The target is the ATP-dependent Clp protease adapter protein ClpS from the PVC group.

Target sequence: MPPPDRATVATPWRPLRRGAWRAATQTDTAPETDTQTTTRLAPPWNVVVHDDPVTTMVYVVRVFMEIFDYGRPKAHELMMEVHTTGRAVVWTGDREQAELFVHKLHGKHLLAHLEQSDADS

Starting minibinder sequence: DAEFYMRIGLKLVDKYPARRAKRIFERLIREHGVDPDDPYVRIMRRYLDELIEEERRERRARGDERDDERDDERDQ

Co-folded model of the target and the binder:
């Protein structure tokens, strides 16, 4: 099984199943020589958006670009994942930032919630 | 593979007006025998329709309205 790489750092539009314990950017004020020796035990948090029959797909794309500063191709893929699978992880990282994103998504009338990713690979 | 054609559709909307992107997408689906009920096809078609409607509204809001709407014939 490969070590955590792009699949754990980025939001690849598929459920994070492996090695999603970090983007390595959670409250990292702690002095750490490397991430494997002194790791935080808190797995990262996923911001999940669910399919919503009330909002348009064009609107969803705009919201993703605005809130997350994503390019249009990435926002397209996330929006399509929401509608084809029913939900998508649109962002992953520390809990406090994830809570802020969920709050912003709610302000845009999207169905969103937090989900803690599967703990350590 | 319907997901592959959906991804092509997303690239088409970045390069072409939505009406043209829809025509190309529908032709690809037909030519390759892709299941029209596949979730990827249905959702891409829905997105294209929404984009077409939004582009019409934006043209009207800009005062750039031409009621003839002959984009297909004039390479508009």

All structures and binding outcomes described here are computational predictions, and none has been measured.

## Mutant 1

Placed in the starting design, the first baseline, p.Leu10Lys and p.Tyr47Arg shift predicted binding very unfavorably. Binder Leu10 in helix 1 lies against target His76 and Met80, while Tyr47 in helix 3 covers target Met57, Val58, Val61, His76, Met79 and Met80 and hydrogen-bonds to His76. The mutant has no reliable bound model, plausibly because both mutations bring charge onto a largely nonpolar surface.

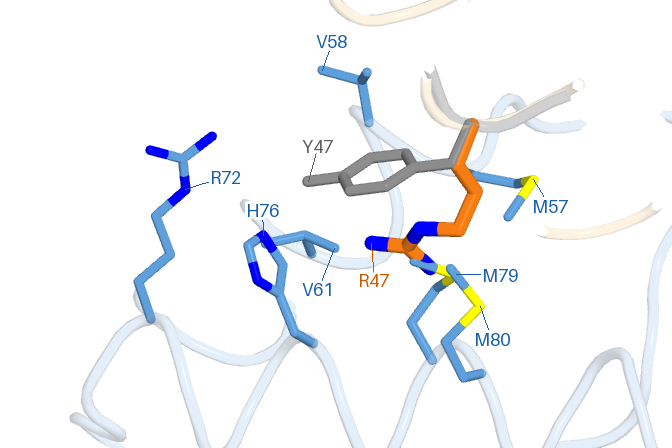
Mutation p.Tyr47Arg, overlaid on the baseline pose, with the old side chain gray, the new one orange and target residues, including Met57, His76 and Met80, blue. In every panel, a dashed line is a polar contact in that particular model; the discussion ignores those that don't recur across predictions.

## Mutant 2

In this model, p.Glu50Ser, p.Leu51Trp and p.Glu58Asp appear to leave the binder far worse at binding ClpS. Binder Glu50 hydrogen-bonds to the backbone of target Met57 and Val58, whereas Ser50 only grazes Val58. Trp51 reaches beyond target Val58 to Val61 and His76, and Asp58 keeps the salt bridge to target Arg62. Helix 1 gains contacts, but binder Arg46 loses target Met57 and Tyr47 loses Val58. The lost hydrogen bonds may outweigh the added packing.

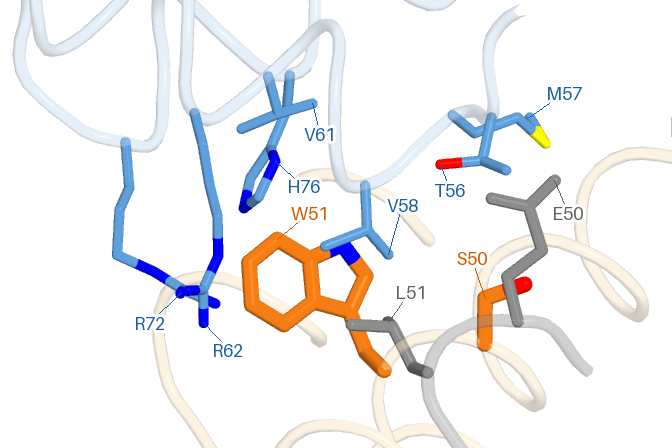
Mutations p.Leu51Trp and p.Glu50Ser beside target Met57, Val58, Val61 and His76.

## Mutant 3

Following p.Pro39Ile, predicted binding is enhanced. Binder Pro39 in helix 3 makes no persistent target contact, whereas Ile39 rests against target Thr84. The branched side chain probably extends the nonpolar interface, and removing proline may also steady the helix. This mutant becomes the baseline.

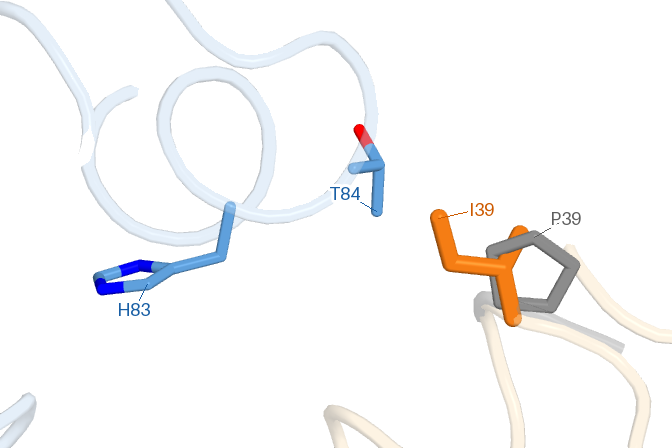
Mutation p.Pro39Ile with target His83 and Thr84.

## Mutant 4

The p.Leu10Ser and p.Tyr47Val mutant is predicted to bind far less avidly than the baseline. It cannot be placed on ClpS with confidence. Both mutations shorten binder side chains that cover target His76 and Met80, and valine cannot replace the tyrosine's hydrogen bond, suggesting that this surface is left poorly filled.

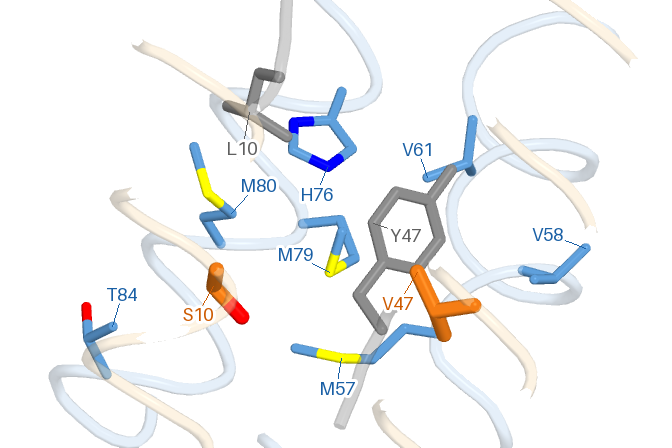
Mutations p.Tyr47Val and p.Leu10Ser near target Met57, His76 and Met80.

## Mutant 5

Introduced into the baseline, p.Asp14Thr, p.Ile39Leu and p.Glu50Ile shift computed binding sharply for the worse. In the baseline, binder Asp14 forms a salt bridge with target Arg72, Ile39 meets target Thr84, and Glu50 engages the target backbone. No dependable complex emerges for the mutant. Isoleucine's inability to make the Glu50 hydrogen bonds is one possible cause.

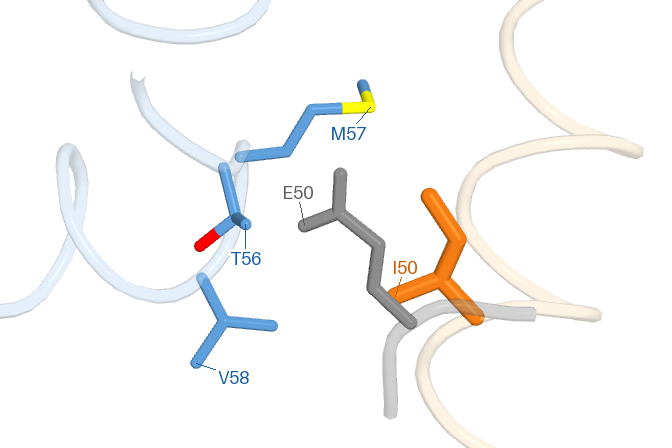
Mutation p.Glu50Ile with target Thr56, Met57 and Val58.

## Mutant 6

As modelled, p.Arg46Lys, p.Tyr47Asn and p.Leu51Met leave the binder much poorer at binding ClpS. Binder Arg46 and Leu51 normally flank Tyr47, touching target Met57 and Val58, respectively. The mutant's placement is uncertain. Loss of the aromatic ring is the likeliest explanation, as the other mutations are chemically conservative.

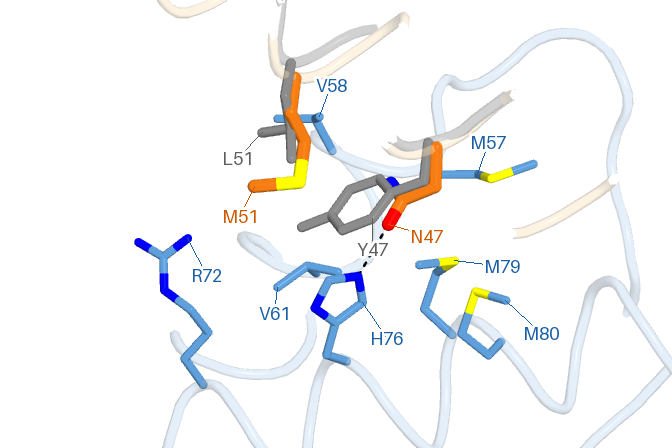
Mutations p.Tyr47Asn and p.Leu51Met near target Met57, Val58 and His76.

## Mutant 7

After p.Ile43Pro, predicted binding is greatly reduced. Binder Ile43 contacts target Met57, Met80, His83 and Thr84, but proline retains only Met80 and His83. Binder Met6 and Leu10 also lose target Met80, and Ile39 loses Thr84, while new contacts form with target Arg72 and His76. Proline probably distorts helix 3 and displaces the interface.

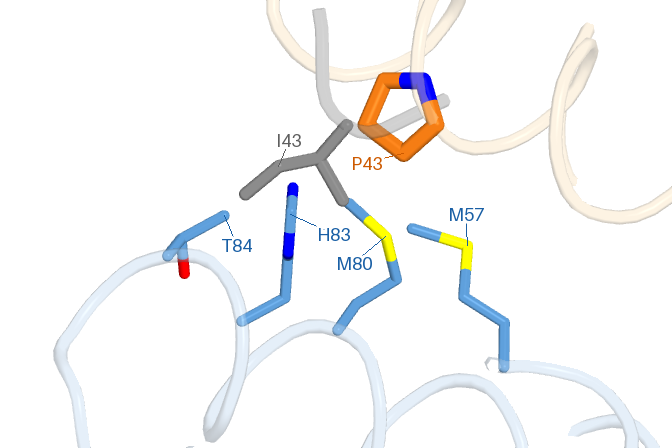
Mutation p.Ile43Pro with target Met57, Met80, His83 and Thr84.

## Mutant 8

The p.Asp14Glu and p.Arg46Ala mutant is expected to bind less avidly than the baseline. Binder residue 14 exchanges its salt bridge to target Arg72 for packing against Pro73, and Ala46 scarcely reaches target Met57, which the long arginine side chain covers. Either loss could contribute.

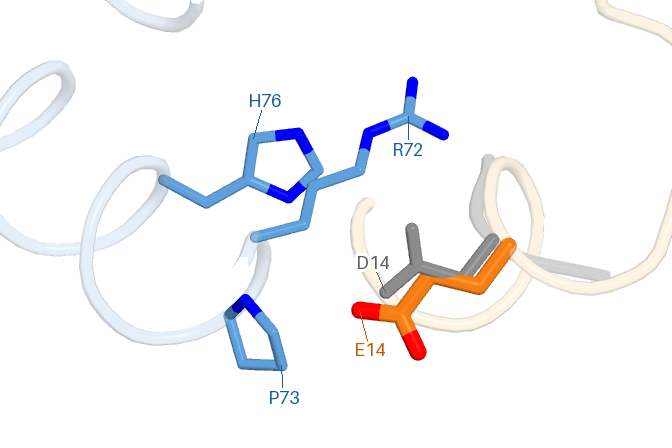
Mutation p.Asp14Glu beside target Arg72, Pro73 and His76.

## Mutant 9

Added to the baseline, p.Tyr40Leu, p.Ile43Gln and p.Glu50Ala cause a large unfavorable shift in predicted binding. Binder Tyr40 and Ile43 originally share target Thr84, but the mutant has no well-defined bound orientation. Placing a polar amide beside target Met57 and Met80 and removing the Glu50 hydrogen bonds may both be costly.

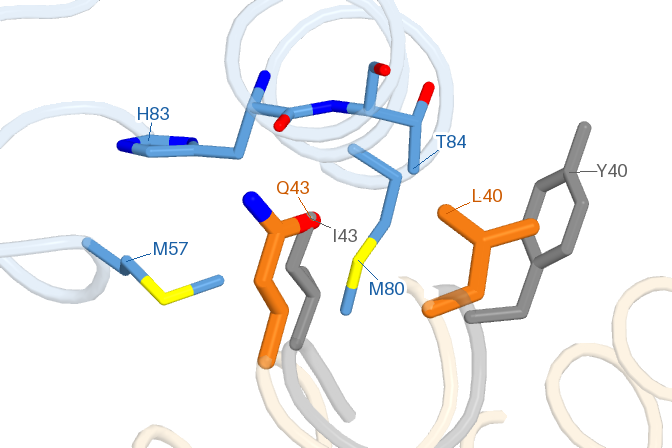
Mutations p.Ile43Gln and p.Tyr40Leu, overlaid on the baseline pose, with target Met57, Met80, His83 and Thr84.

## Mutant 10

In this model, p.Tyr47Leu and p.Glu54Ile appear to make the binder far worse at engaging ClpS. No reliable pose is found. Leucine is nonpolar but lacks the broad ring of Tyr47 and its hydrogen bond to target His76, and isoleucine cannot reproduce the salt bridge from binder Glu54 to target Arg62. Hydrophobicity alone may therefore be insufficient.

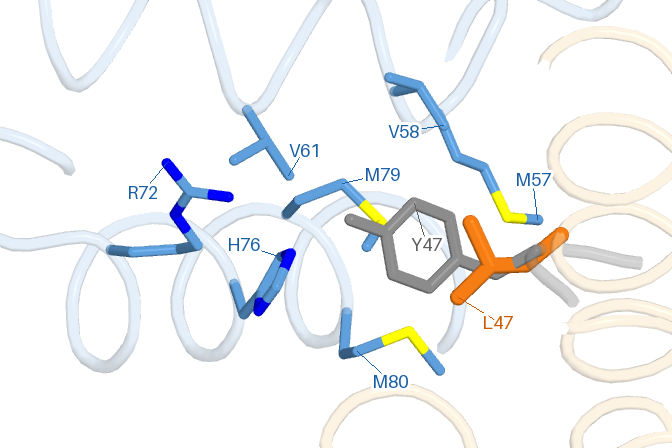
Mutation p.Tyr47Leu near target Val61, His76, Met79 and Met80.

## Mutant 11

Following p.Asp1Ser and p.Phe4Arg, computed binding is enhanced. Binder residue 1 lies in the N-terminal loop and residue 4 in helix 1. Neither touches the target consistently before or after mutation, so the contacts do not explain the gain. Both mutations join p.Pro39Ile in the baseline.

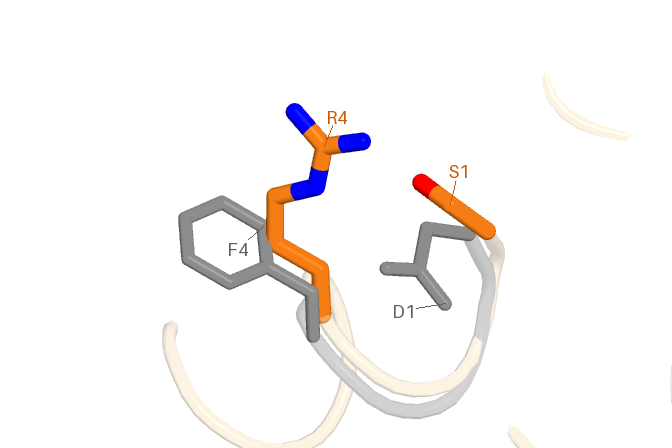
Mutations p.Asp1Ser and p.Phe4Arg, with no target residue close enough to draw.

## Mutant 12

The p.Arg7Met and p.Glu50His mutant is predicted to bind much less avidly than the baseline. Its position on ClpS is unresolved. Binder Arg7 in helix 1 has no lasting target contact, which points tentatively to residue 50, where histidine may not reproduce the carboxylate's fit to the backbone of target Met57 and Val58.

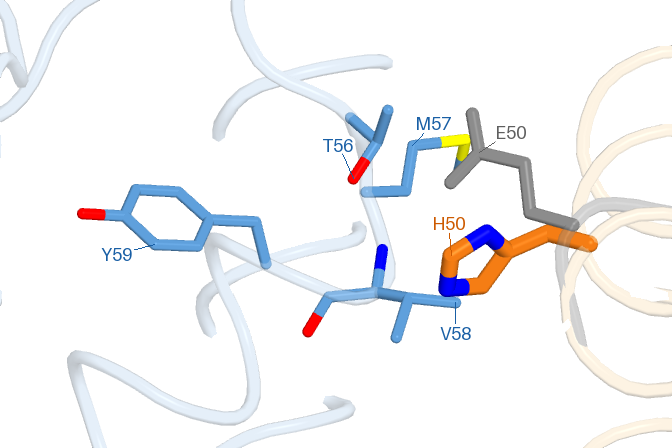
Mutation p.Glu50His, overlaid on the baseline pose, with target Thr56, Met57, Val58 and Tyr59.

## Mutant 13

Placed in the baseline, p.Asp14Glu, p.Tyr40His and p.Ile43Ala shift predicted binding favorably. Binder Glu14 replaces the salt bridge to target Arg72 with packing against Pro73 and a hydrogen bond to His76. His40 keeps the contact with target Thr84, while Ala43 only brushes target Met57, Met80 and Thr84. The new hydrogen bond, absent in mutant 8, may offset the reduced packing, although no mutation's effect is isolated. All three are carried forward.

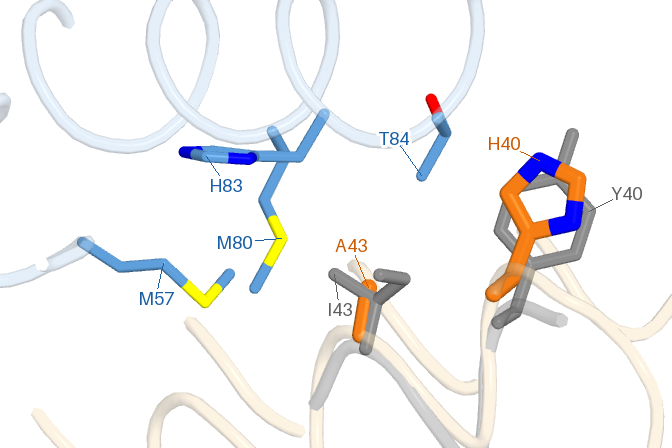
Mutations p.Ile43Ala and p.Tyr40His beside target Met57, Met80, His83 and Thr84.

## Mutant 14

As modelled, p.Met44Leu and p.Glu50Ser leave the binder far worse at binding ClpS. Binder residue 44 in helix 3 still meets target Met80, and Val13 gains packing against target His76. Ser50, however, loses the backbone hydrogen bonds and only skims target Val58. The parallel with mutant 2 suggests that serine is too short here.

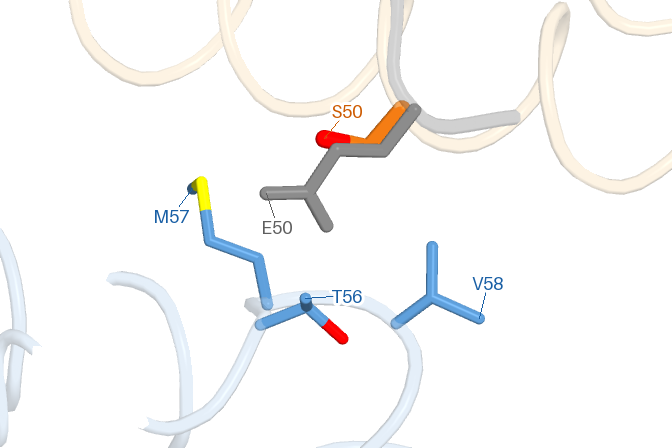
Mutation p.Glu50Ser with target Thr56, Met57 and Val58.

## Mutant 15

After p.Met6Glu and p.Ala43Arg, predicted binding is sharply reduced. Binder Met6 in helix 1 lies against target Met80, which Ala43 also touches lightly. The mutant yields no trustworthy complex, possibly because charged groups suit this methionine poorly and arginine crowds the site.

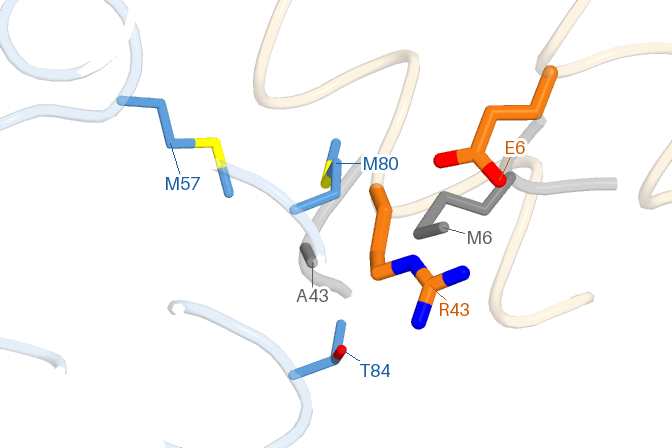
Mutations p.Ala43Arg and p.Met6Glu near target Met57, Met80 and Thr84.

## Mutant 16

The p.Val13Gln mutant is expected to bind less avidly than the baseline. Binder Val13 in helix 1 makes glancing contact with target Arg72 and His76, and Gln13 only with His76. Neighboring Glu14 also loses target Pro73, so the compact valine may help to position it.

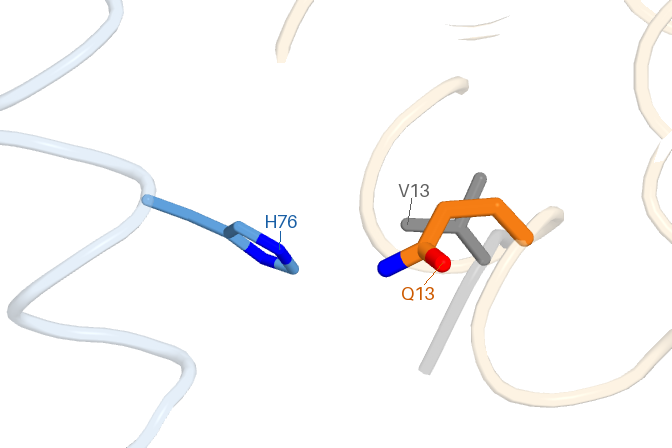
Mutation p.Val13Gln beside target His76.

## Mutant 17

Introduced into the baseline, p.Leu10Lys, p.Met44Tyr and p.Leu51Arg shift computed binding very unfavorably. Binder Leu10 and Met44 normally cover target Met80, and Leu51 covers target Val58. No confident arrangement is obtained for the mutant, consistent with added charge and bulk disturbing these nonpolar contacts.

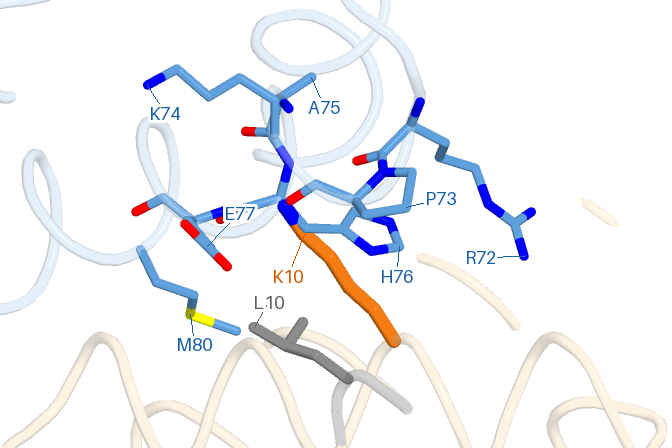
Mutation p.Leu10Lys, overlaid on the baseline pose, near target His76, Glu77 and Met80.

## Overall best design

Mutant 13 ranks highest and is predicted to bind far better than the starting design, with a confidently modelled interface. It carries p.Asp1Ser, p.Phe4Arg, p.Asp14Glu, p.Pro39Ile, p.Tyr40His and p.Ile43Ala.

Final sequence: SAERYMRIGLKLVEKYPARRAKRIFERLIREHGVDPDDIHVRAMRRYLDELIEEERRERRARGDERDDERDDERDQ

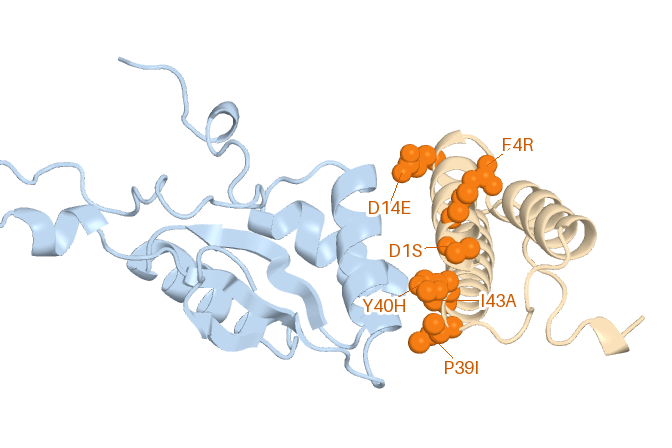
The final complex, with the target pale blue, the binder pale orange and side chains that differ from the start as orange spheres.

The predictions favor a binder that covers the methionine-rich surface of ClpS with nonpolar side chains: Met6, Leu10 and Met44 against target Met80, Leu51 against target Val58, and Ile39 against target Thr84. Binder Tyr47 and Glu50 appear to anchor the interface, the former with a broad ring and a hydrogen bond to target His76, the latter with a carboxylate that reaches the backbone of target Met57 and Val58. Every mutant replacing either fares far worse, although each also carries other mutations.

Around this core, the favored binder has a compact Val13, Glu14 reaching target Pro73 and His76, His40 beside target Thr84, and a long Arg46 over target Met57. Binder position 43 accommodates isoleucine or, with accompanying mutations, alanine. The predictions argue against proline at 43 and, less directly, against large polar residues there, charge at 6, 10 or 51, and any loss of the ring at 47 or the carboxylate at 50.